# A minibinder against a putative pre-16S rRNA nuclease

The target was a putative pre-16S rRNA nuclease from an Anaerolineaceae bacterium, possibly a single domain of it: MTDIKATGRKFLGVDHGDKRIGLALSDDTLRFARPLRIIEHVSREDDAKRVIDIAHIEACTDILVGVPYDSDGNVGPRARKVLRFVEMLKSLTTLQVDVWDESGSTMAFKNLSLQMGQSAKQRRKPSDDRVAALILQDYLDNHYLAKDKND

The starting design was a 66-residue minibinder: MRPRSRMSYSERMRRYRQNQEIIRILREQLEVLKELLAVSKNERLSRKYWKQIIILEILISELQQQ

The predicted pose of the binder on its target:
């Protein structure tokens, strides 16, 4: 029976940037992620406490953090910084905390920007709540989408 | 003082017109995606349309800030 109760979960998606933290929420059916808000980075501990407070206010059961692994899939400096934030979260909350490789979300944005003729600078991933929603959406699609043989 | 790459009035207006044209095209695509989402009965396609909507909204927002 445990797998049937996925609808009892609610995710806070997190895009932890150097200056800003983007937040997103899953809906009650785990079908759609929507942007929630942007908060400013202060410190690893302050960021984690505020993210946990928001997760409780929004009645989330889970926190999902996007991790910017490098092109080889290895933990580079940016990913290491985000993973230290994840460890801070785990030390401060009993909520379920997981990570998700954000490279798929970044690639989709870059590909569309290239089709629109934007420069390399314009194709940089913004840090905002819409990016957190893309990361969370990719996670939901991977974990909570039933397979359809006609797709 | 402003950044070194200050644009002239003519260049700013050209960029503005180019951006507005791109935004118009993206908004037309956005409207089609919203209509497809509203009538979709396939969960996989609905999630795909929703994701594309988010991406287009990010792009439009970025262009409006230029």
């Amino acid at each position: 029976m445990t797998d049937i109760k996925a609808t009892g979960r609610k995710f806070l998606g997190v895009d932890h940037g150097d200056k800003r933290i983007g937040l997103a929420l899953s809906d009650d059916t785990l079908r759609f992620a929507r942007p929630l808000r942007i908060i400013e980075h202060v410190s690893r501990e302050d960021d984690a406490k505020r993210v946990i407070d928001i997760a409780h206010i929004e009645a989330c059961t889970d926190i999902l953090v996007g991790v910017p692994y490098d092109s080889d899939g290895n933990v580079g400096p940016r990913a290491r910084k985000v993973l230290r934030f994840v460890e801070m979260l785990k030390s401060l909350t009993t909520l379920q905390v997981d990570v998700w490789d954000e490279s798929g979300s970044t690639m989709a944005f870059k590909n569309l920007s290239l089709q629109m003729g934007q420069s390399a600078k314009q194709r940089r991933k913004p840090s905002d709540d819409r990016v957190a929603a893309l990361i969370l959406q990719d996670y939901l699609d991977n974990h909570y989408l039933a397979k359809d043989k006609n797709d | 003082m402003r950044p070194r790459s200050r644009m002239s009035y003519s260049e700013r207006m050209r960029r503005y017109r180019q951006n507005q044209e791109i935004i118009r095209i993206l908004r037309e695509q956005l409207e089609v995606l919203k209509e497809l989402l509203a009538v979709s009965k396939n969960e996989r396609l609905s999630r795909k349309y929703w994701k594309q909507i988010i991406i287009l909204e990010i792009l439009i927002s970025e262009l409006q800030q230029q």

The binder's second helix lay across a site running from target L30–A33 to the helical residues F109, L112, R130 and L134. Binder R47 hydrogen-bonded to the backbone of target L30, R31 and Y144 and formed a salt bridge with D141. Binder W50 packed against target F32 and Q137 and hydrogen-bonded to the backbone of A33. From the first helix, binder L26 touched target M116.

Every structure here was predicted, and every statement about binding was computed from those models rather than measured. Each trial was compared with the reference, the best design up to that point, beginning with the starting design. Mutations always refer to the binder.

## The second helix and the flanking loops

Trial 1 combined S46G and S61V. S46 had rested against target F32, while S61 only grazed target R130. The variant was predicted to bind more weakly and could not be placed reliably on the target. Glycine and valine both tend to destabilize helices, which may have mattered, but their effects were not separated.

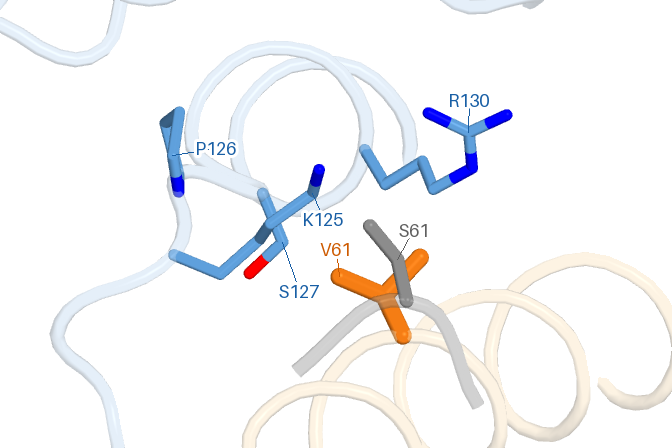
S61V near target P126, S127 and R130, with the old side chain in gray, the new one in orange and target residues in blue. In every panel, a dashed line is a polar contact in that particular model; the description keeps to bonds found in a majority of the models.

Trial 2 made S5E, in a loop with no lasting contact with the target. Predicted binding was essentially unchanged, and the reference was kept. E5 also stayed clear of the target. Binder W50 picked up contacts with target A33 and R34, and binder I54 with A133, without evident benefit.

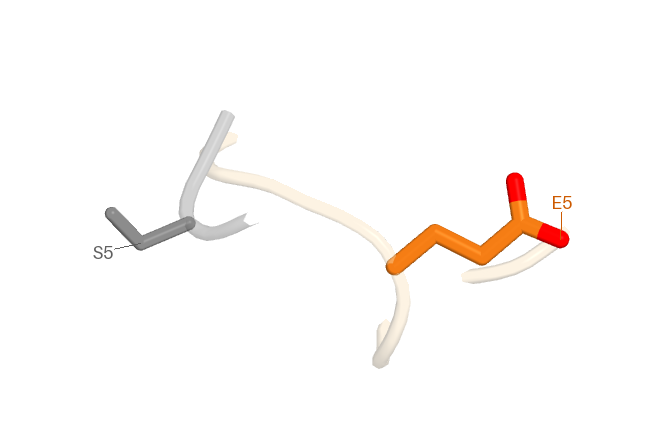
S5E, with the old binder superimposed on the new pose and no target residue near enough to draw.

Trial 3 paired E43V with R44K at the start of the second helix. Both original residues had packed against target L145, and E43 also against R31. Weaker binding was predicted, with no dependable pose. Valine removed a negative charge beside R31, and lysine offered fewer hydrogen-bond donors than arginine; either could have contributed.

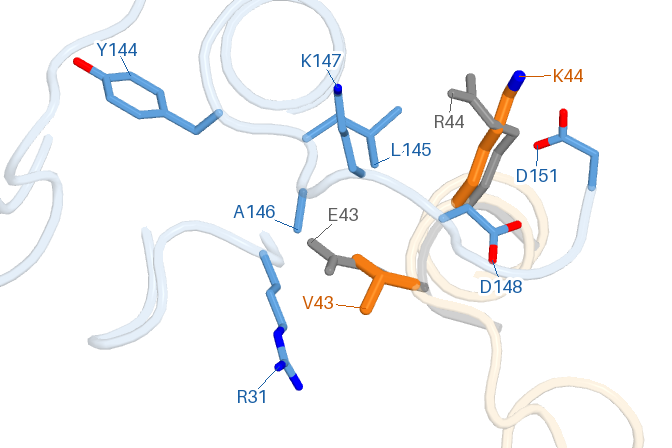
E43V and R44K beside target R31, L145, D148 and D151.

In trial 4, I58Y accompanied S61E. I58 had sat among target F109, R130, V131 and L134, with S61 at the edge of R130. This design, too, was predicted to bind more weakly, and its position was uncertain. Tyrosine may have been too bulky for the largely nonpolar recess, although S61E could have shared responsibility.

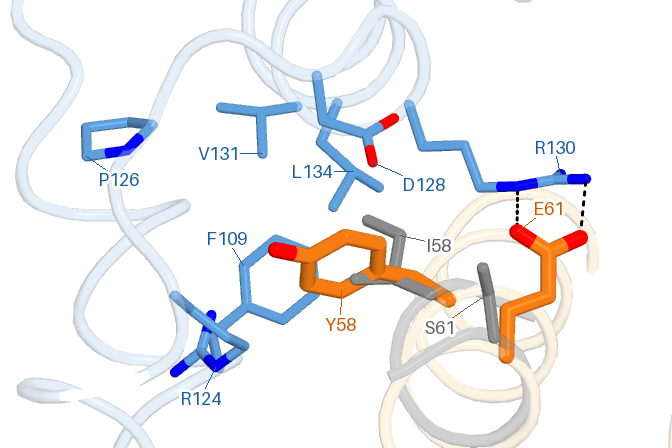
I58Y and S61E near target F109, R130, V131 and L134.

Trial 5 changed only E43, the residue against target R31 and L145, with E43S. The models indicated weaker binding and settled on no clear pose. This isolated a cost at position 43, probably because serine had neither the reach to pack there nor a charge to complement R31.

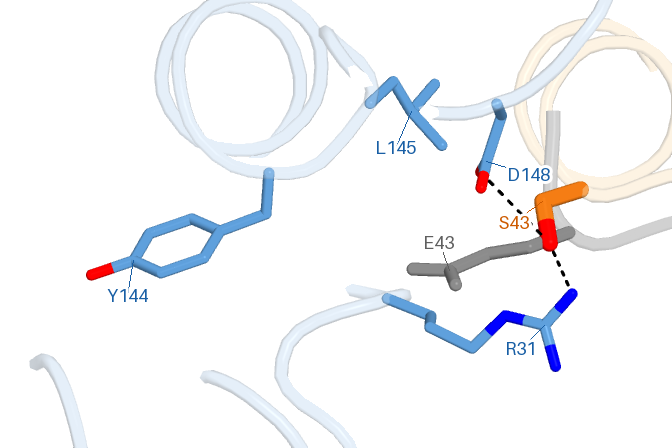
E43S beside target R31, Y144 and L145.

Trial 6 joined R44K to I55V. R44 had contacted target L145, and I55 had packed on target L112 and L134. Although both mutations were conservative, the pair was predicted to bind more weakly. No reliable complex emerged. Valine may have left the leucines less well covered, but R44K had also been part of the loss in trial 3.

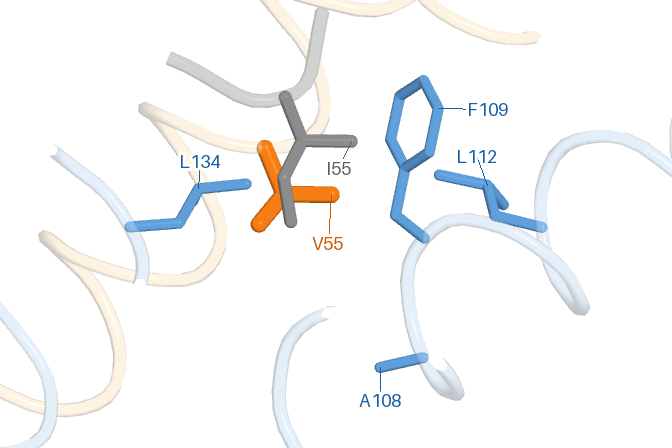
I55V facing target A108, F109, L112 and L134.

Trial 7 introduced R47H and S61A. R47 had supplied the backbone hydrogen bonds and D141 salt bridge described above, whereas S61 barely reached target R130. Predicted binding weakened, and the pose was unresolved. Histidine, shorter and mostly uncharged, would be unlikely to reproduce arginine's network, making it the likelier cause, though it was not tested alone.

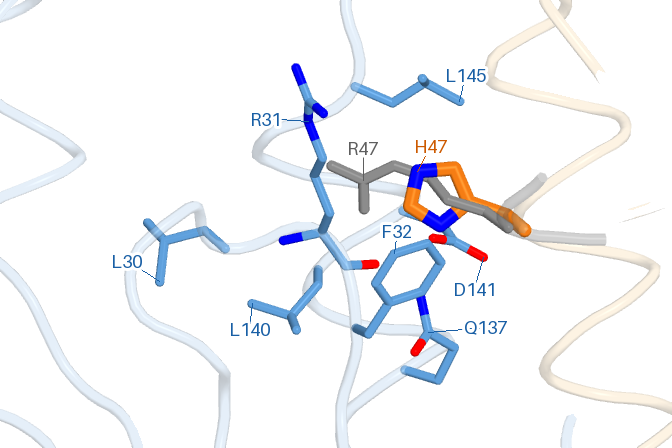
R47H near target L30, R31 and D141, with the variant superimposed on the earlier design's pose.

Trial 8 combined N42H, at a loop residue that brushed target D148, with E43Y, at the contact with target R31 and L145. The result was again weaker predicted binding without a trustworthy pose. Like valine and serine, tyrosine removed the negative charge at position 43, a plausible common cause. The part played by N42H remained unknown.

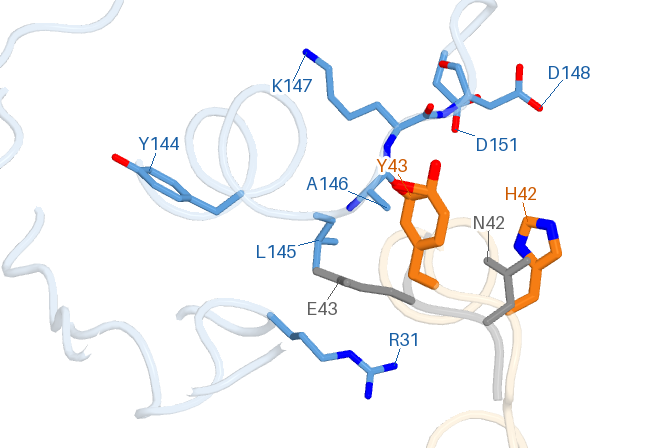
N42H and E43Y near target R31, L145 and D148.

## The first helix and the surface around target L134

Trial 9 made I25K in the first helix, where the isoleucine had no steady contact with the target. The variant was predicted to bind much more tightly and became the reference. K25 made no steady contact either. Instead, binder Q52 gained target L112, binder I55 gained A108 and F109, and binder L59 lost L112. The mutation may have altered how the binder's helices settled, but the contacts did not explain so large a gain.

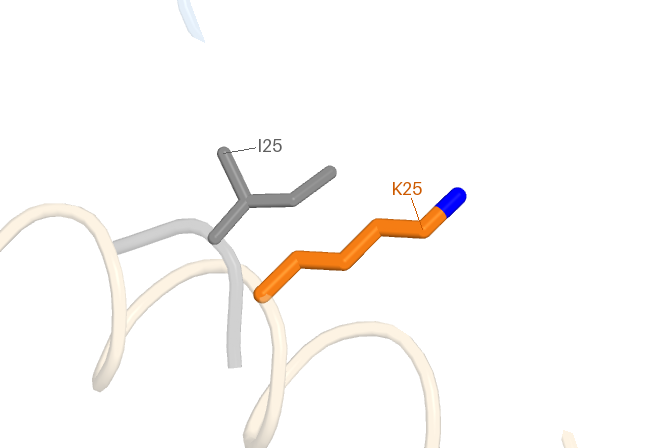
I25K, with no target residue near enough to draw.

Trial 10 added R44Y and K51N to this reference. R44 had packed on target L145; K51 had lain along target L134 and Q137 and formed salt bridges with D138 and D141. Much weaker binding was predicted, and the binder could not be placed with confidence. Removing two positive charges near an acidic stretch of the target was a likely reason, though neither mutation was isolated.

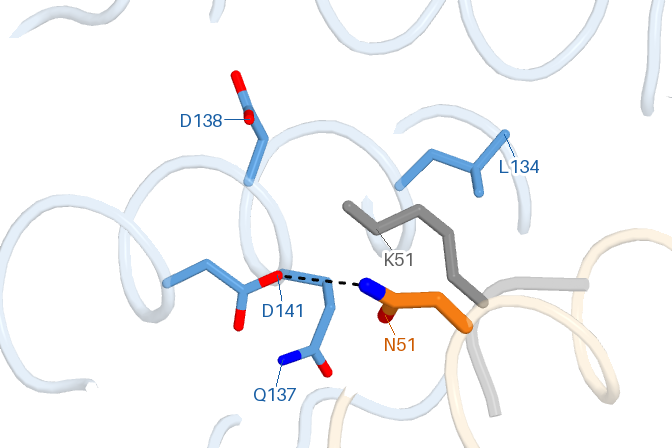
K51N beside target L134, Q137, D138 and D141.

Trial 11 tested I55E alone. The isoleucine had by then been packed against target A108, F109, L112 and L134. Predicted binding fell sharply, leaving no credible pose. Burying a carboxylate among nonpolar side chains is costly, and this result, consistent with the earlier I55V pair, suggested a need for a full-sized hydrophobic residue.

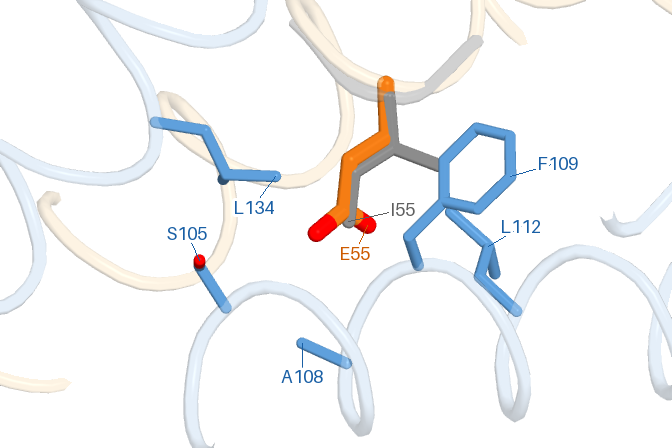
I55E among target A108, F109, L112 and L134, with the variant superimposed on the earlier design's pose.

Trial 12 paired I54L with E57Q. I54 had contacted target R130, A133 and L134, and E57 had only skimmed R130. The pair was predicted to bind more tightly, and both mutations entered the reference. L54 kept A133 and L134 but exchanged R130 for P35, while Q57 packed on R130. Leucine's branching may have suited this spot better, but the gain could be credited only to the pair.

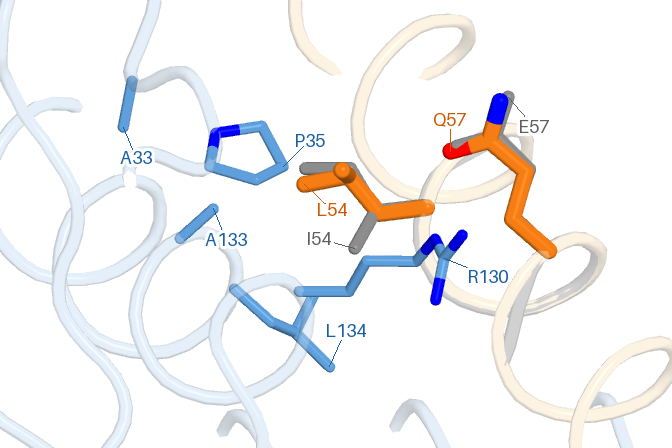
I54L and E57Q near target P35, R130, A133 and L134.

Trial 13 shortened two first-helix residues through I22V and L37A. I22 had lightly touched target Q118, and L37 had no persistent target contact. The design was predicted to bind far more weakly, with no well-defined pose. Such sparse contacts did not account for the loss; poorer packing within the binder was one possibility.

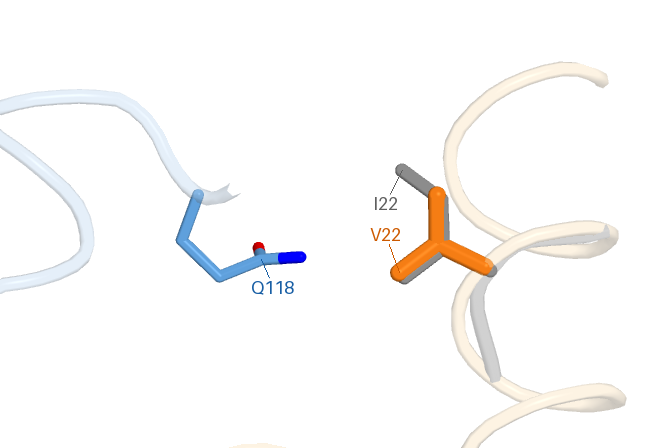
I22V near target Q118, with the variant superimposed on the earlier design's pose.

Trial 14 combined L37V with L59H. L37 had stayed off the target, whereas L59 had packed on target F109 and S113. The prediction was for much weaker binding. V37 reached target F32, and H59 hydrogen-bonded to S113 and touched Q118 but no longer packed on F109. Binder I58 gained target L134, while binder K51 lost its packing on L134 and Q137. The new hydrogen bond apparently did not make up for the lost packing.

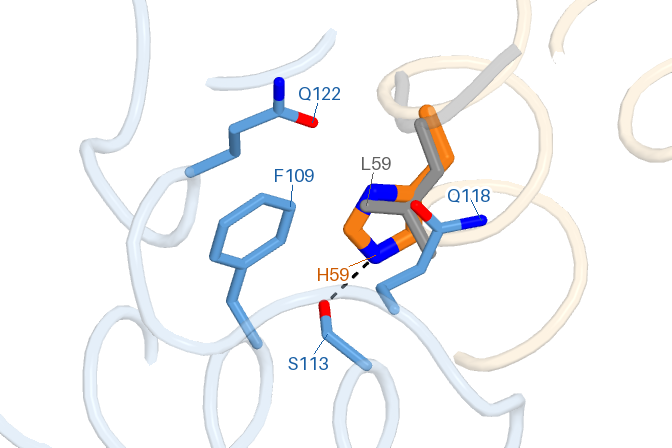
L59H near target F109, S113 and Q118.

Trial 15 made the single mutation L54M, where leucine had fitted against target P35, A133 and L134. Although methionine is also hydrophobic, the variant was predicted to bind much more weakly and had no reliable pose. The position appeared sensitive to shape, accepting branched leucine or isoleucine better than a flexible, unbranched chain.

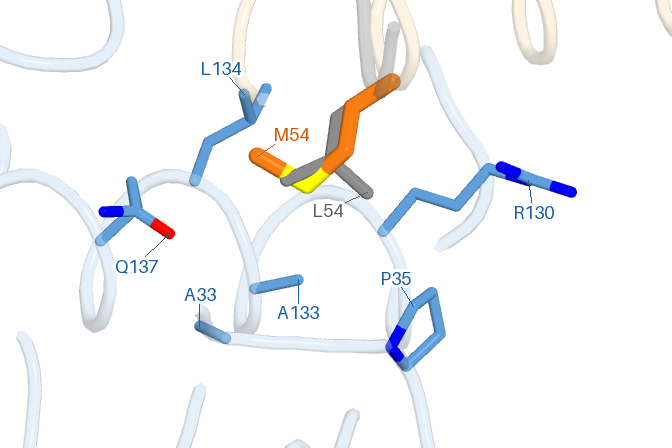
L54M among target P35, A133 and L134.

## The edge near target R130 and P126

Trial 16 tried L37V with Q57M. In the reference, L37 lacked a steady target contact and Q57 packed on target R130. Predicted binding stayed about level, so neither mutation was retained. V37 again touched target F32, M57 kept R130, and binder L54 gained target Q137. The apparent tolerance of L37V pointed to L59H as the likelier source of the loss in trial 14.

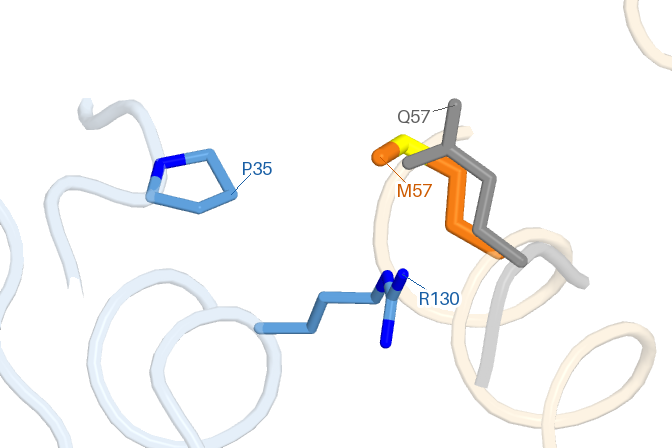
Q57M near target P35 and R130.

Trial 17 made Q57D at the same contact with target R130. There was no appreciable change in predicted binding, and the reference stood. D57 packed on R130 and formed a salt bridge and a backbone hydrogen bond with it, and binder S61 also hydrogen-bonded to R130. The cost of stripping water from these polar groups may have offset the added bonds.

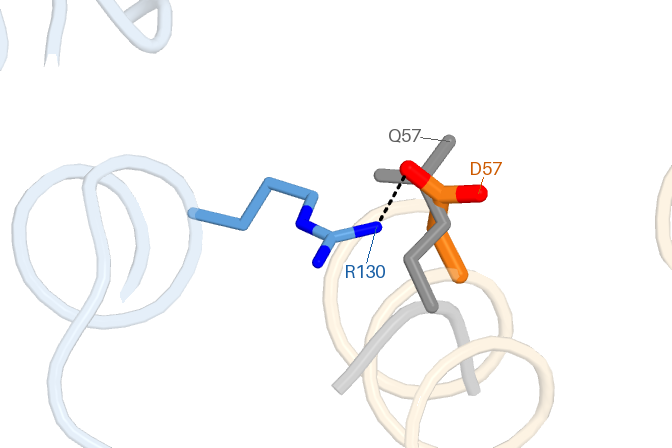
Q57D beside target R130.

Trial 18 combined Q57E, which restored the starting residue, with E62V. Q57 had packed on target R130, and E62 had just grazed target P126. This design was predicted to bind more tightly and became the reference. E57 made only slight contact with R130, while V62 packed against F109 and P126. Since other changes at position 57 had mattered little, the added hydrophobic packing was the likelier cause, although E62V was not tested alone.

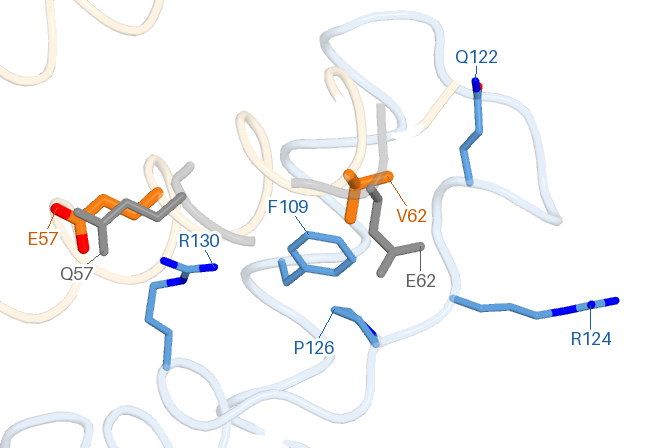
Q57E and E62V near target F109, P126 and R130.

## The resulting complex

The best design came from trial 18 and differed from the start by I25K, I54L and E62V. It had a confidently modelled interface and was predicted to bind much more tightly than the starting design.

Its sequence was: MRPRSRMSYSERMRRYRQNQEIIRKLREQLEVLKELLAVSKNERLSRKYWKQILILEILISVLQQQ

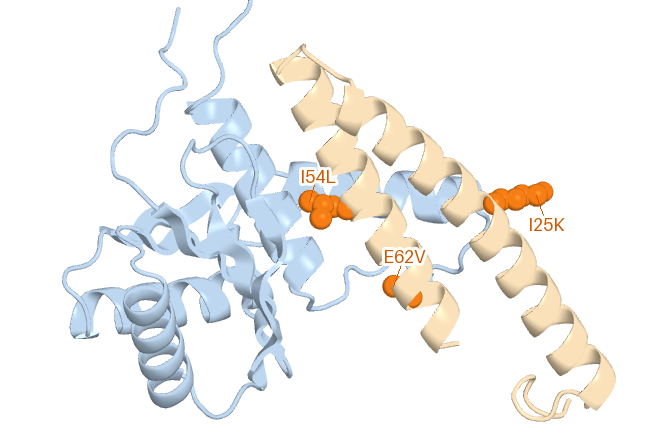
The whole final complex, with the target in pale blue, the binder in pale orange and side chains that differ from the start as orange spheres.

## What the target wants from a binder

The predictions favored a helix with a charged end and a hydrophobic stretch. At the charged end, they favored keeping binder E43 against target R31, along with long, basic side chains: R44 near target D148 and D151, R47 at D141 and the nearby backbone, and K51 at D138 and D141. Of these positions, only 43 was tested in isolation. Binder W50 lay against target F32 in both the starting and final designs but was never varied.

Along the hydrophobic stretch, the models favored branched aliphatic residues: binder L54 against target P35, A133 and L134, I55 against L134, and I58, L59 and V62 around F109. Position 57 accepted acidic, neutral polar and nonpolar side chains, and a salt bridge from it brought no predicted gain. Away from the interface, lysine was strongly favored over isoleucine at position 25.

The clearest changes to avoid were serine at 43, methionine at 54 and glutamate at 55. Paired mutations also cautioned against removing the basic residues, placing tyrosine at 58 or histidine at 59, and trimming positions 22 and 37 together.